# Minibinder design against a Fibrobacter DNA-binding response regulator

The target is a DNA-binding response regulator from Fibrobacter.

Target sequence: MFTALIADDEPLARVRMRSLLEAYSSEIEILGEASSGAQTIQKIHELDPDIVFLDIQMPDMDAFEVLKSLNEDDIPLIVFTTAYDNFALRAYEENVVDYLLKPIDPERLQATMGKLRKRMPHEEGLGVPADFSWDKFKELMSSSGLYMQRLQVKQSDRILLVNMDEVIRFQSEEKYTTAYTTTSQYIIDLTLVELEKRLDPRQFVRVHRAHLVAIDYIAEIRKNDAGRLCIVLRDKNRTQITVSRNFVKTVKSL

Starting binder: MSKKRRIRIKYRYRFLKFAARIIPLLEIYLASGGKSEEAFDKILDIQGSQRFHLAFRYLDRNQ

Backbone model:
């Protein structure tokens, strides 16, 4: 029972793929379509699909550039589609599930579906200890020393140590990041990508490519007048941040 | 199978796969006295994943 995204810049190619996948409607739910490489990246984050049927050549970027733009652990199961056979070796190197030449042969798609079925989620043989628990994992992570507990802020003659509990949010600027605390704000050298990797996900959440927010300082999650998801912070100014499409699923999971 | 059950299986499966990778890397990191930059960087890359965060929050909320 897979969810899928169809990514192809040609509308007729997307119609053809939907038609072929109708034979598999009990196994695949199509969540949406993308018409460019950039939209493919956006839809992957927005929809969290299990599978992407990905056209190799799109006007803004090719499929290999799409894959390079993603964290390795966020890459769905990929089935390449293309009108040309000259990408086969390169596709093989990317460890994708399959490579389909257009026009797509239904018998080839049947073989692709067989490969996809072997990737069904299962819990047996995952290499996790028999006594594994969520609570034990949380305890292990918190005791490991991996999460930042204090923010080091370099100033002219000193380093300030700011407790992470005081930080309300981080905002990315063009060349630096601003940390907003209950009492002040500071310029820091870490990017939001670096911060997101090093901060406790129970304490901070990314809501926008420019905003990383302390969960305890979120006062409201609501839709604005335009129907877009927003958060309101419990700071002095009741700061409002529009949740970008890539982070809607993350914010709804809080 | 219901949509709710499918989502539970999906996120639990993903989380367990992430945990199976993190635990051995953390053992290497701790055994090195915190000096294994390779193990540290690999754990951080996993923690930068949206899929990791979605699965993590699902389990945290549903425990």
């Amino acid at each position: 029972m897979f969810t899928a995204l169809i990514a192809d810049d040609e509308p007729l190619a997307r119609v053809r793929m939907r038609s072929l996948l109708e034979a598999y409607s009990s196994e695949i739910e199509i969540l949406g379509e993308a018409s460019s490489g950039a939209q493919t990246i956006q839809k992957i984050h927005e929809l969290d699909p299990d599978i992407v049927f990905l056209d190799i050549q799109m006007p803004d970027m090719d499929a290999f550039e799409v894959l390079k733009s993603l964290n390795e652990d966020d890459i769905p199961l990929i089935v390449f589609t293309t009108a040309y056979d000259n990408f086969a070796l390169r596709a093989y190197e990317e460890n994708v599930v399959d490579y389909l030449l257009k026009p797509i042969d239904p018998e080839r798609l049947q073989a692709t579906m067989g490969k996809l079925r072997k990737r069904m989620p299962h819990e047996e043989g995952l290499g996790v200890p028999a006594d594994f628990s969520w609570d034990k994992f949380k305890e292990l992570m918190s005791s490991s020393g991996l999460y930042m507990q204090r923010l080091q802020v370099k100033q002219s003659d000193r380093i300030l140590l700011v407790n992470m509990d005081e930080v309300i949010r981080f905002q990315s600027e063009e060349k630096y990041t601003t940390a907003y605390t209950t009492t002040s704000q500071y310029i820091i050298d870490l990017t939001l990508v670096e911060l997101e990797k090093r901060l406790d996900p129970r304490q901070f959440v990314r809501v926008h490519r420019a905003h990383l927010v302390a969960i305890d300082y979120i006062a409201e999650i609501r839709k604005n007048d335009a129907g877009r998801l927003c958060i309101v912070l419990r700071d002095k100014n009741r700061t409002q941040i529009t949740v970008s499409r890539n982070f809607v699923k993350t914010v709804k999971s809080l | 199978m219901s949509k709710k059950r499918r989502i539970r299986i999906k996120y639990r499966y993903r989380f367990l796969k992430f945990a199976a990778r993190i635990i051995p890397l953390l053992e290497i990191y701790l055994a090195s006295g915190g000096k294994s930059e390779e193990a540290f960087d690999k754990i951080l890359d996993i923690q930068g994943s949206q899929r990791f965060h979605l699965a993590f929050r699902y389990l945290d909320r549903n425990q």

All structures here are modelled, and every effect on binding is predicted from them rather than measured.

## Helix 1 and the target's Pro121–Phe132 loop

Round 1, p.Tyr13Arg/p.Leu16Ser, ties with the starting design, which remains the parent. Arg13 keeps only target Pro121, while Ser16 keeps target Leu126 but loses Glu123, Val128 and Phe132. This loop seems to tolerate lighter packing.

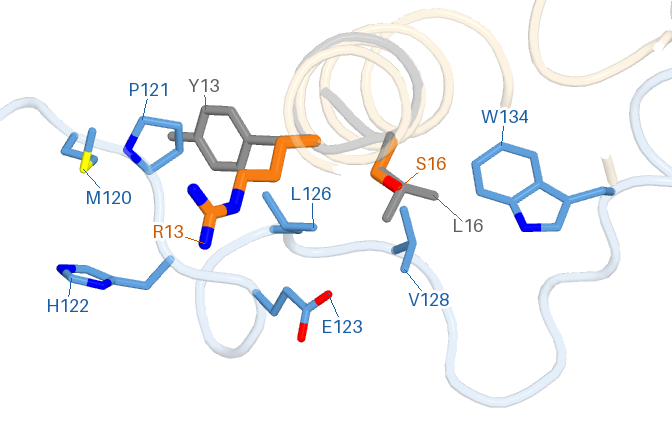
Mutations p.Tyr13Arg/p.Leu16Ser, with old side chains gray and new ones orange, near target Pro121, Leu126 and Val128 in blue. Only one of the repeated predictions is pictured each time, with dashes for its possible hydrogen bonds; the text goes by what most predictions agree on, which may be fewer bonds.

## The acidic and aromatic patches

In round 2, p.Gly48Glu/p.Arg51Leu is strongly disfavored by the calculation and yields no reliable pose. The parent's Arg51 forms a salt bridge with target Asp48 and lies against Asp74. Removing that cation while adding an acid probably suits this acidic surface poorly.

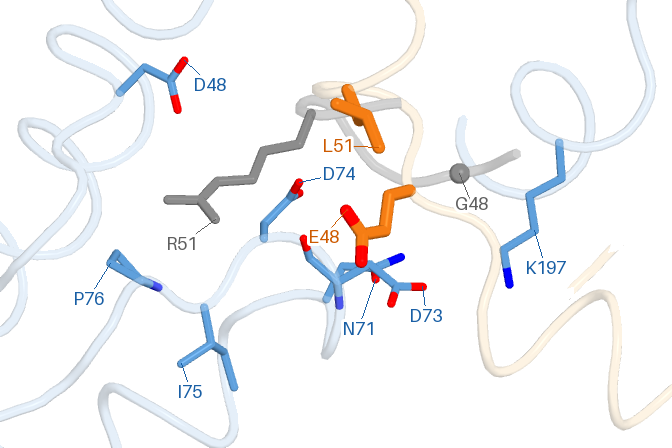
Mutations p.Gly48Glu/p.Arg51Leu, overlaid on the parent's pose, near target Asp48, Asn71 and Asp74.

Round 3, p.Phe15Asn/p.Leu44Met, is far inferior by the score. Binder Phe15 nestles among target Phe132, Trp134 and Phe137, whereas polar Asn15 reaches only Trp134. Met44 trades target Arg198 for Leu146. Lost aromatic packing is a plausible cause, though neither mutation is tested alone.

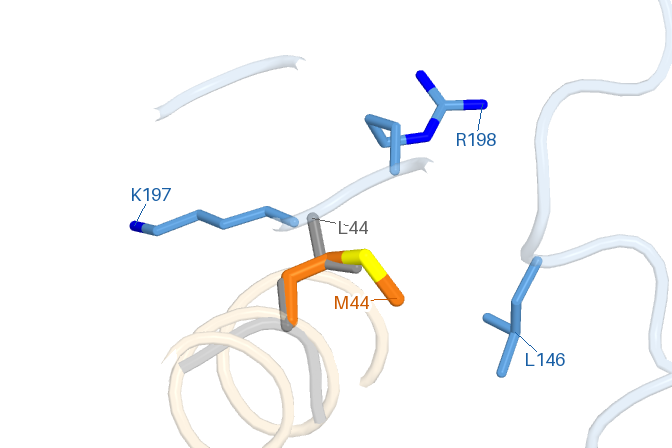
Mutation p.Leu44Met beside target Leu146, Lys197 and Arg198.

The calculation heavily disfavors round 4, p.Arg14Lys/p.Asp45Glu/p.Asp60Met. The original residues form salt bridges: Arg14 to target Asp48 and Asp50, Asp45 to target Lys197, and Asp60 to target Lys138. Methionine removes a charge and the other mutations alter reach, but with no dependable pose the cause stays open.

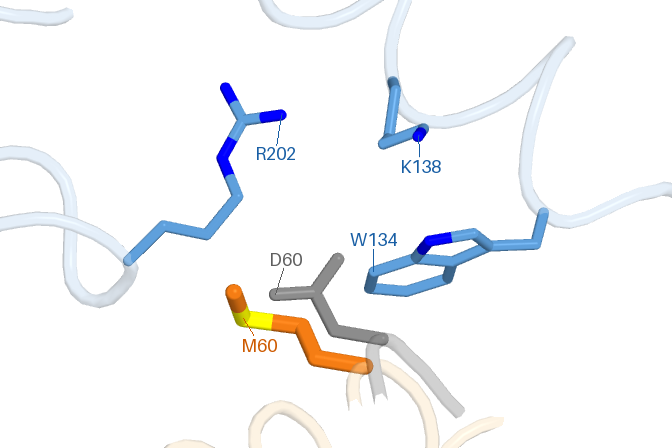
Mutation p.Asp60Met beside target Trp134, Lys138 and Arg202.

Round 5 tries p.Phe15Leu/p.Arg51Trp, which is much inferior by the score and leaves the binder's placement uncertain. Leucine offers the target's aromatic patch less surface, and bulky tryptophan cannot replace the salt bridge to target Asp48. Either could contribute.

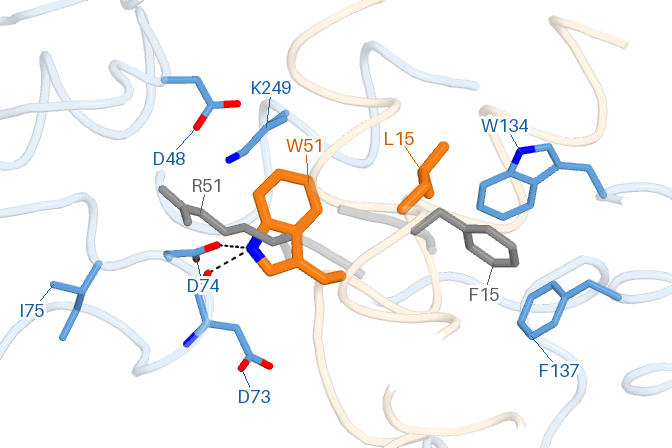
Mutations p.Phe15Leu/p.Arg51Trp with target Asp48, Asp74, Trp134 and Phe137.

Round 6, p.Ala19Leu/p.Ile22Glu/p.Leu44Lys, is sharply disfavored, with no trustworthy pose. Judging from the parent, Leu19 may crowd target Phe132 and Phe137, Glu22 would bring charge against target Phe137 and Met141, and Lys44 may repel target Lys197 and Arg198.

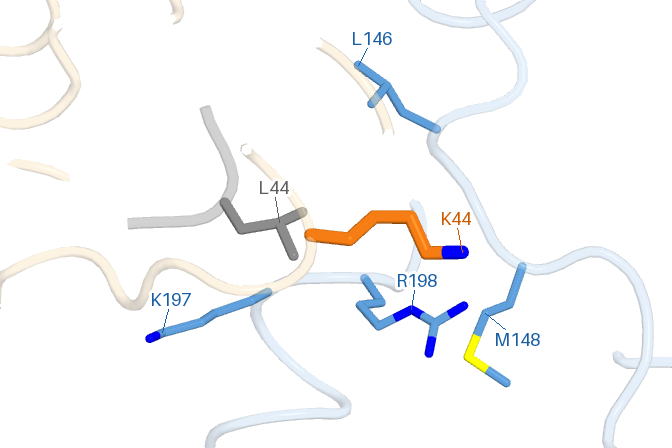
Mutation p.Leu44Lys, overlaid on the parent's pose, near target Leu146, Lys197 and Arg198.

## Polar contacts of helices 2 and 3

In round 7, p.Asp45Ala/p.Leu54Arg is about level by the score and is not kept. Ala45 gives up the salt bridge to target Lys197. Arg54 leaves target Lys249 and Thr250 to pair with Asp48, which loses its bridge to binder Lys10. The new pairing may merely replace an old one.

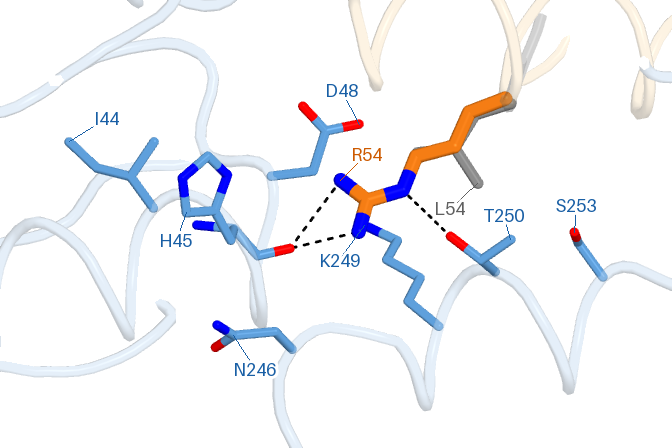
Mutation p.Leu54Arg among target His45, Asp48, Lys249 and Thr250.

Round 8, p.Asp45Asn/p.His53Gln, is favored by the calculation and becomes the parent. Asn45 keeps its backbone hydrogen bond to target Asn71 but loses the Lys197 bridge, and Gln53 moves from target Glu196 to Pro201. Binder Gln47 gains a hydrogen bond to target Tyr147, but rounds 1 and 3 share that gain, so the contacts offer no clear explanation.

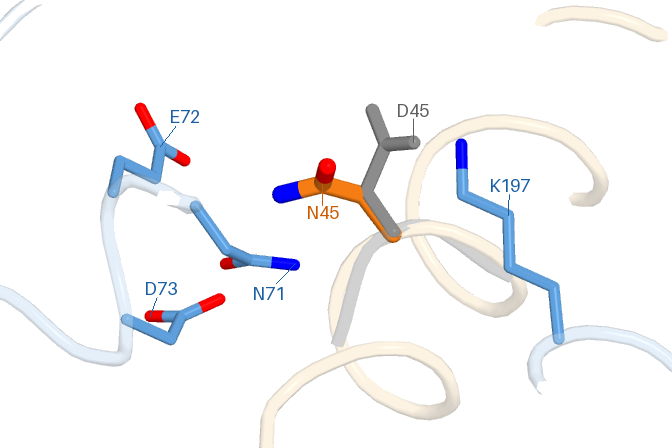
Mutation p.Asp45Asn near target Asn71, Asp73 and Lys197.

With p.Gln47Leu/p.Gln50Pro, round 9 is far inferior to this parent. Leu47 contacts target Met141 and Tyr147 but cannot hydrogen-bond through its side chain. Pro50 loses the bonds to target His45, Asn246 and Asp74. Proline lacks a backbone NH, which may matter at the start of helix 3.

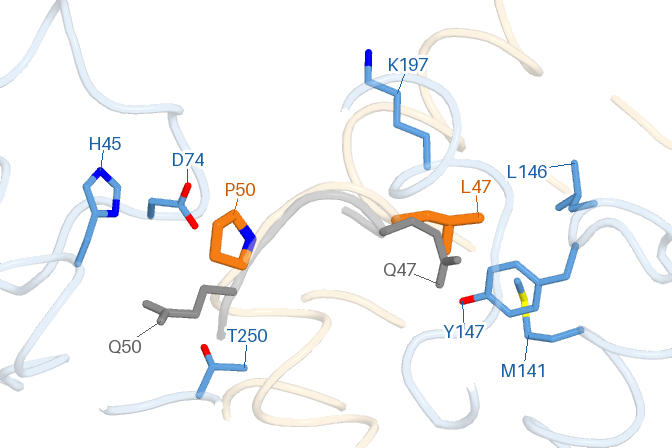
Mutations p.Gln47Leu/p.Gln50Pro with target His45, Asp74, Met141 and Tyr147.

Round 10, p.Phe15Leu/p.Leu54Met/p.Arg57Glu, is inferior by the score. Leu15 loses target Phe132, and Met54 loses target Thr250. Binder Arg57 hydrogen-bonds to the target backbone at Pro201 and Phe204, while Glu57 finds no lasting partner, presumably because a carboxylate cannot donate to carbonyls.

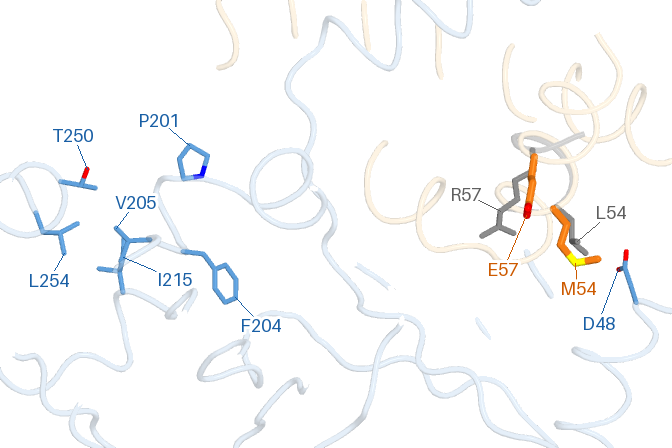
Mutations p.Leu54Met/p.Arg57Glu near target Pro201, Phe204 and Thr250.

## Packing around target Leu140, Leu146 and Lys197

The calculation strongly disfavors round 11, p.Ala19Leu/p.Leu26Ser/p.Leu59Met, and no convincing pose emerges. In the parent, Leu26 rests on target Leu140 and Leu59 on target Trp134. Serine would shrink the former contact. Leu19 recurs from round 6, so crowding is again suspected, though unproven.

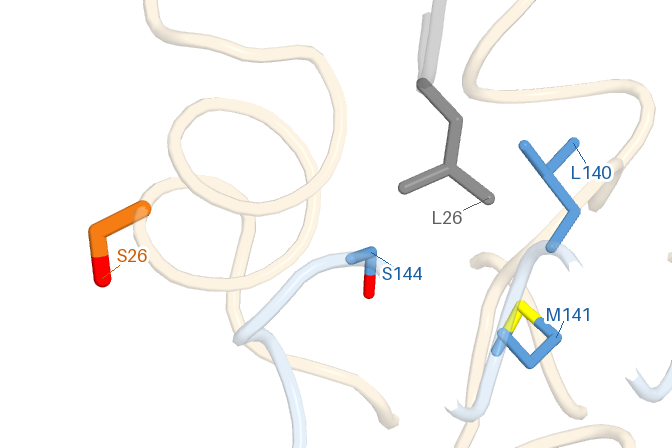
Mutation p.Leu26Ser, overlaid on the parent's pose, near target Leu140, Met141 and Ser144.

Round 12, p.Leu44Asp/p.Gln53Tyr/p.Leu54Ser, is much inferior by the score. Tyr53 gains packing on target Val193, Glu196 and Lys197, plus a hydrogen bond to Glu196, but Asp44 and Ser54 make no persistent contact. Losing the leucines' packing on target Lys197, Arg198 and Thr250 may outweigh that gain.

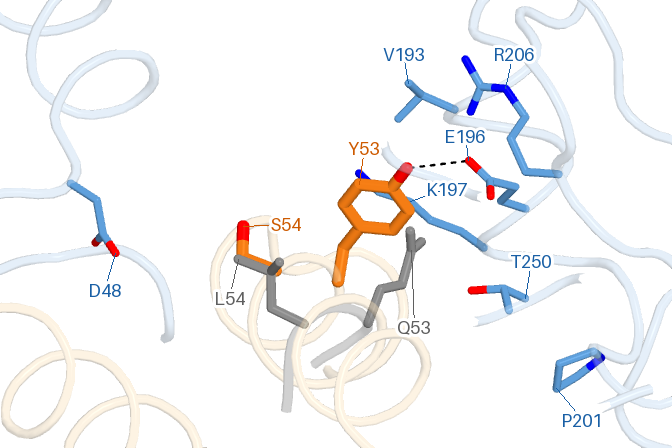
Mutations p.Gln53Tyr/p.Leu54Ser with target Val193, Glu196, Lys197 and Thr250.

In round 13, p.Tyr11His/p.Leu44Trp/p.Leu59Trp is disfavored. His11 only grazes the target, and Trp59 stays on target Trp134. Trp44 exchanges target Arg198 for Glu196, while binder Ile43 loses target Leu146 and binder Ser49 its bond to target Asp74. The large ring at position 44 may displace its neighbours.

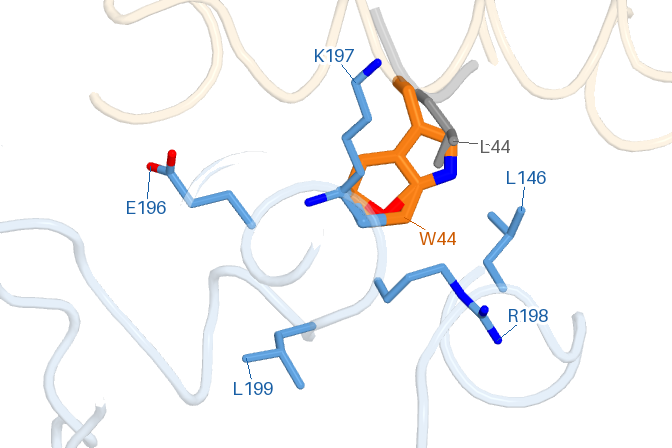
Mutation p.Leu44Trp among target Leu146, Glu196, Lys197 and Arg198.

## The end of helix 2 and the length of helix 3

Round 14, p.Gln47Phe/p.Gln50Arg/p.Leu59Val, is superior by the score and is carried forward. Phe47 gives up the hydrogen bond to target Tyr147 but extends its packing to Met141. Arg50 lies against target His45 and Phe247 and, unlike proline, preserves the backbone bond to Asp74. Val59 still meets target Trp134. Broader packing with that backbone bond intact may explain the gain.

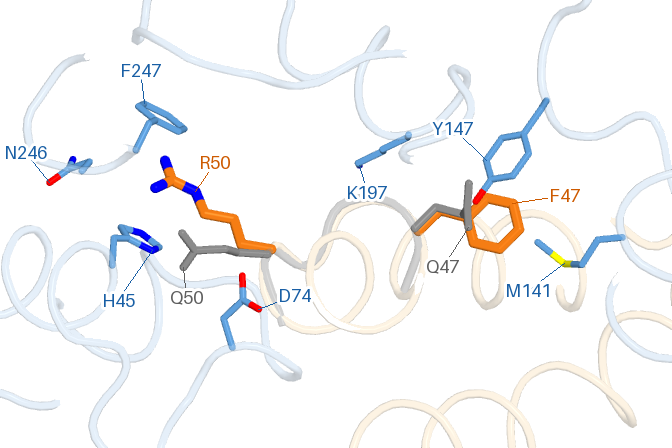
Mutations p.Gln47Phe/p.Gln50Arg with target His45, Asp74, Met141, Tyr147 and Phe247.

Round 15, p.Tyr13Ile/p.Arg57Ile, is inferior to the new parent. Ile13 adds contact with target Glu123 and Leu126, while Ile57 touches target Pro201 and Ser253 but loses the hydrogen bond to the Pro201 backbone. Together with round 10, this suggests that position 57 benefits from a long donor.

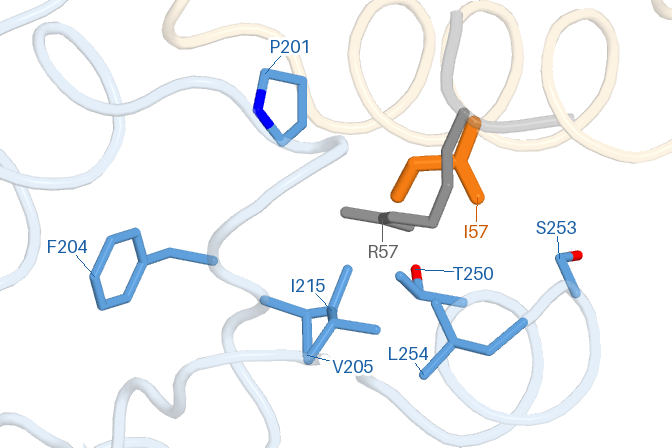
Mutation p.Arg57Ile near target Pro201, Val205, Ser253 and Leu254.

In round 16, p.Asn45Lys/p.Gly48Gln/p.Arg51Tyr is heavily disfavored by the calculation. Tyrosine cannot form the salt bridge to target Asp48, and glutamine adds bulk where glycine skims target Asn71, Asp74 and Lys197. As in rounds 2 and 5, a variant lacking Arg51 cannot be placed reliably, although other mutations accompany each replacement.

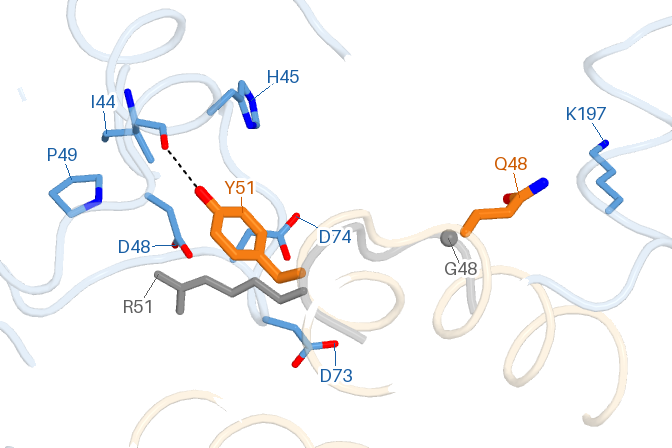
Mutations p.Gly48Gln/p.Arg51Tyr near target Asp48, Pro49, Asp74 and Lys197.

Round 17, p.Phe56Pro/p.Asp60Tyr, is far inferior by the score, with no settled pose. The parent's Phe56 spans target Phe137, Tyr147, Pro201 and Arg202, and its Asp60 pairs with target Arg202. Proline removes the aromatic ring and probably distorts helix 3, while tyrosine removes the charge.

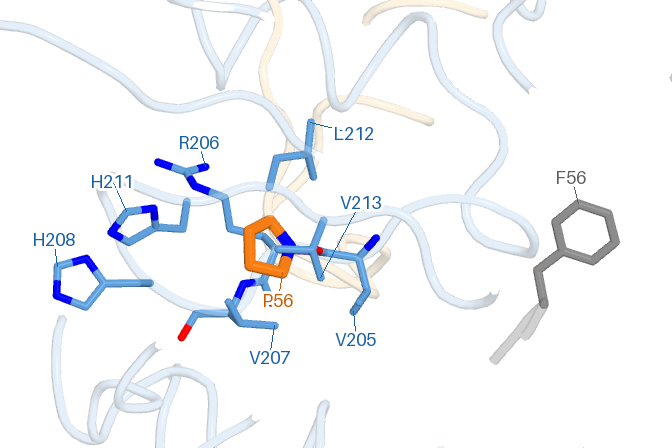
Mutation p.Phe56Pro, overlaid on the parent's pose, with target Val205, Arg206 and His208.

Round 18, p.Leu16Tyr/p.Phe47Asn, is favored by the calculation and is kept. Tyr16 contacts target Val128 and Phe132 just as leucine does. Asn47 gives up target Met141 and Leu146 but hydrogen-bonds to Tyr147 and the backbone of Glu196, Lys197 and Leu199. The short amide's fit to these polar groups is a likely reason, though Tyr16 may contribute.

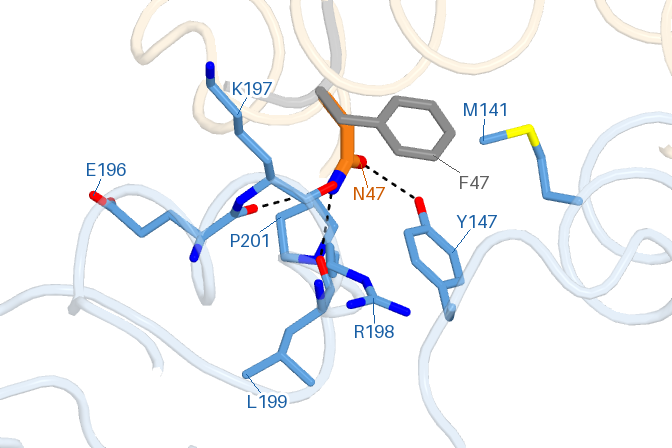
Mutation p.Phe47Asn among target Tyr147, Glu196, Lys197 and Leu199.

## The whole interface

The best design comes from round 18 and is far superior to the start by the score. It carries p.Leu16Tyr/p.Asp45Asn/p.Gln47Asn/p.Gln50Arg/p.His53Gln/p.Leu59Val.

Final binder: MSKKRRIRIKYRYRFYKFAARIIPLLEIYLASGGKSEEAFDKILNINGSRRFQLAFRYVDRNQ

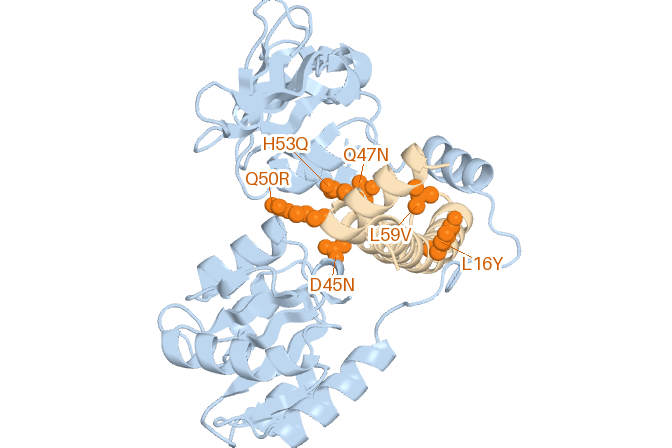
The final complex, with the target pale blue, the binder pale orange and side chains that differ from the start as orange spheres.

Every round combines mutations, so preferences at single positions are inferences. For polar contacts, the predictions favor binder Arg51 against target Asp48 and Asp74, and binder Arg57 against the target backbone near Pro201. At position 50, they favor a residue such as arginine that preserves the backbone bond to target Asp74. Position 47 accepts phenylalanine, but the best design uses a short amide to reach target Tyr147 and the backbone around Lys197.

For packing, the predictions favor binder Phe15 and Phe56 on the target's Trp134–Phe137 patch, supported by a small Ala19, hydrophobic Ile22 and Leu26, and an acidic Asp60 near target Arg202. Leucine suits position 44, against target Lys197 and Arg198. Binder positions 13, 16 and 45 appear more permissive.

The disfavored designs argue against replacing Arg51 or Arg57, enlarging Ala19 or Gly48, putting charge or a large ring at position 44, and introducing proline at position 50 or 56.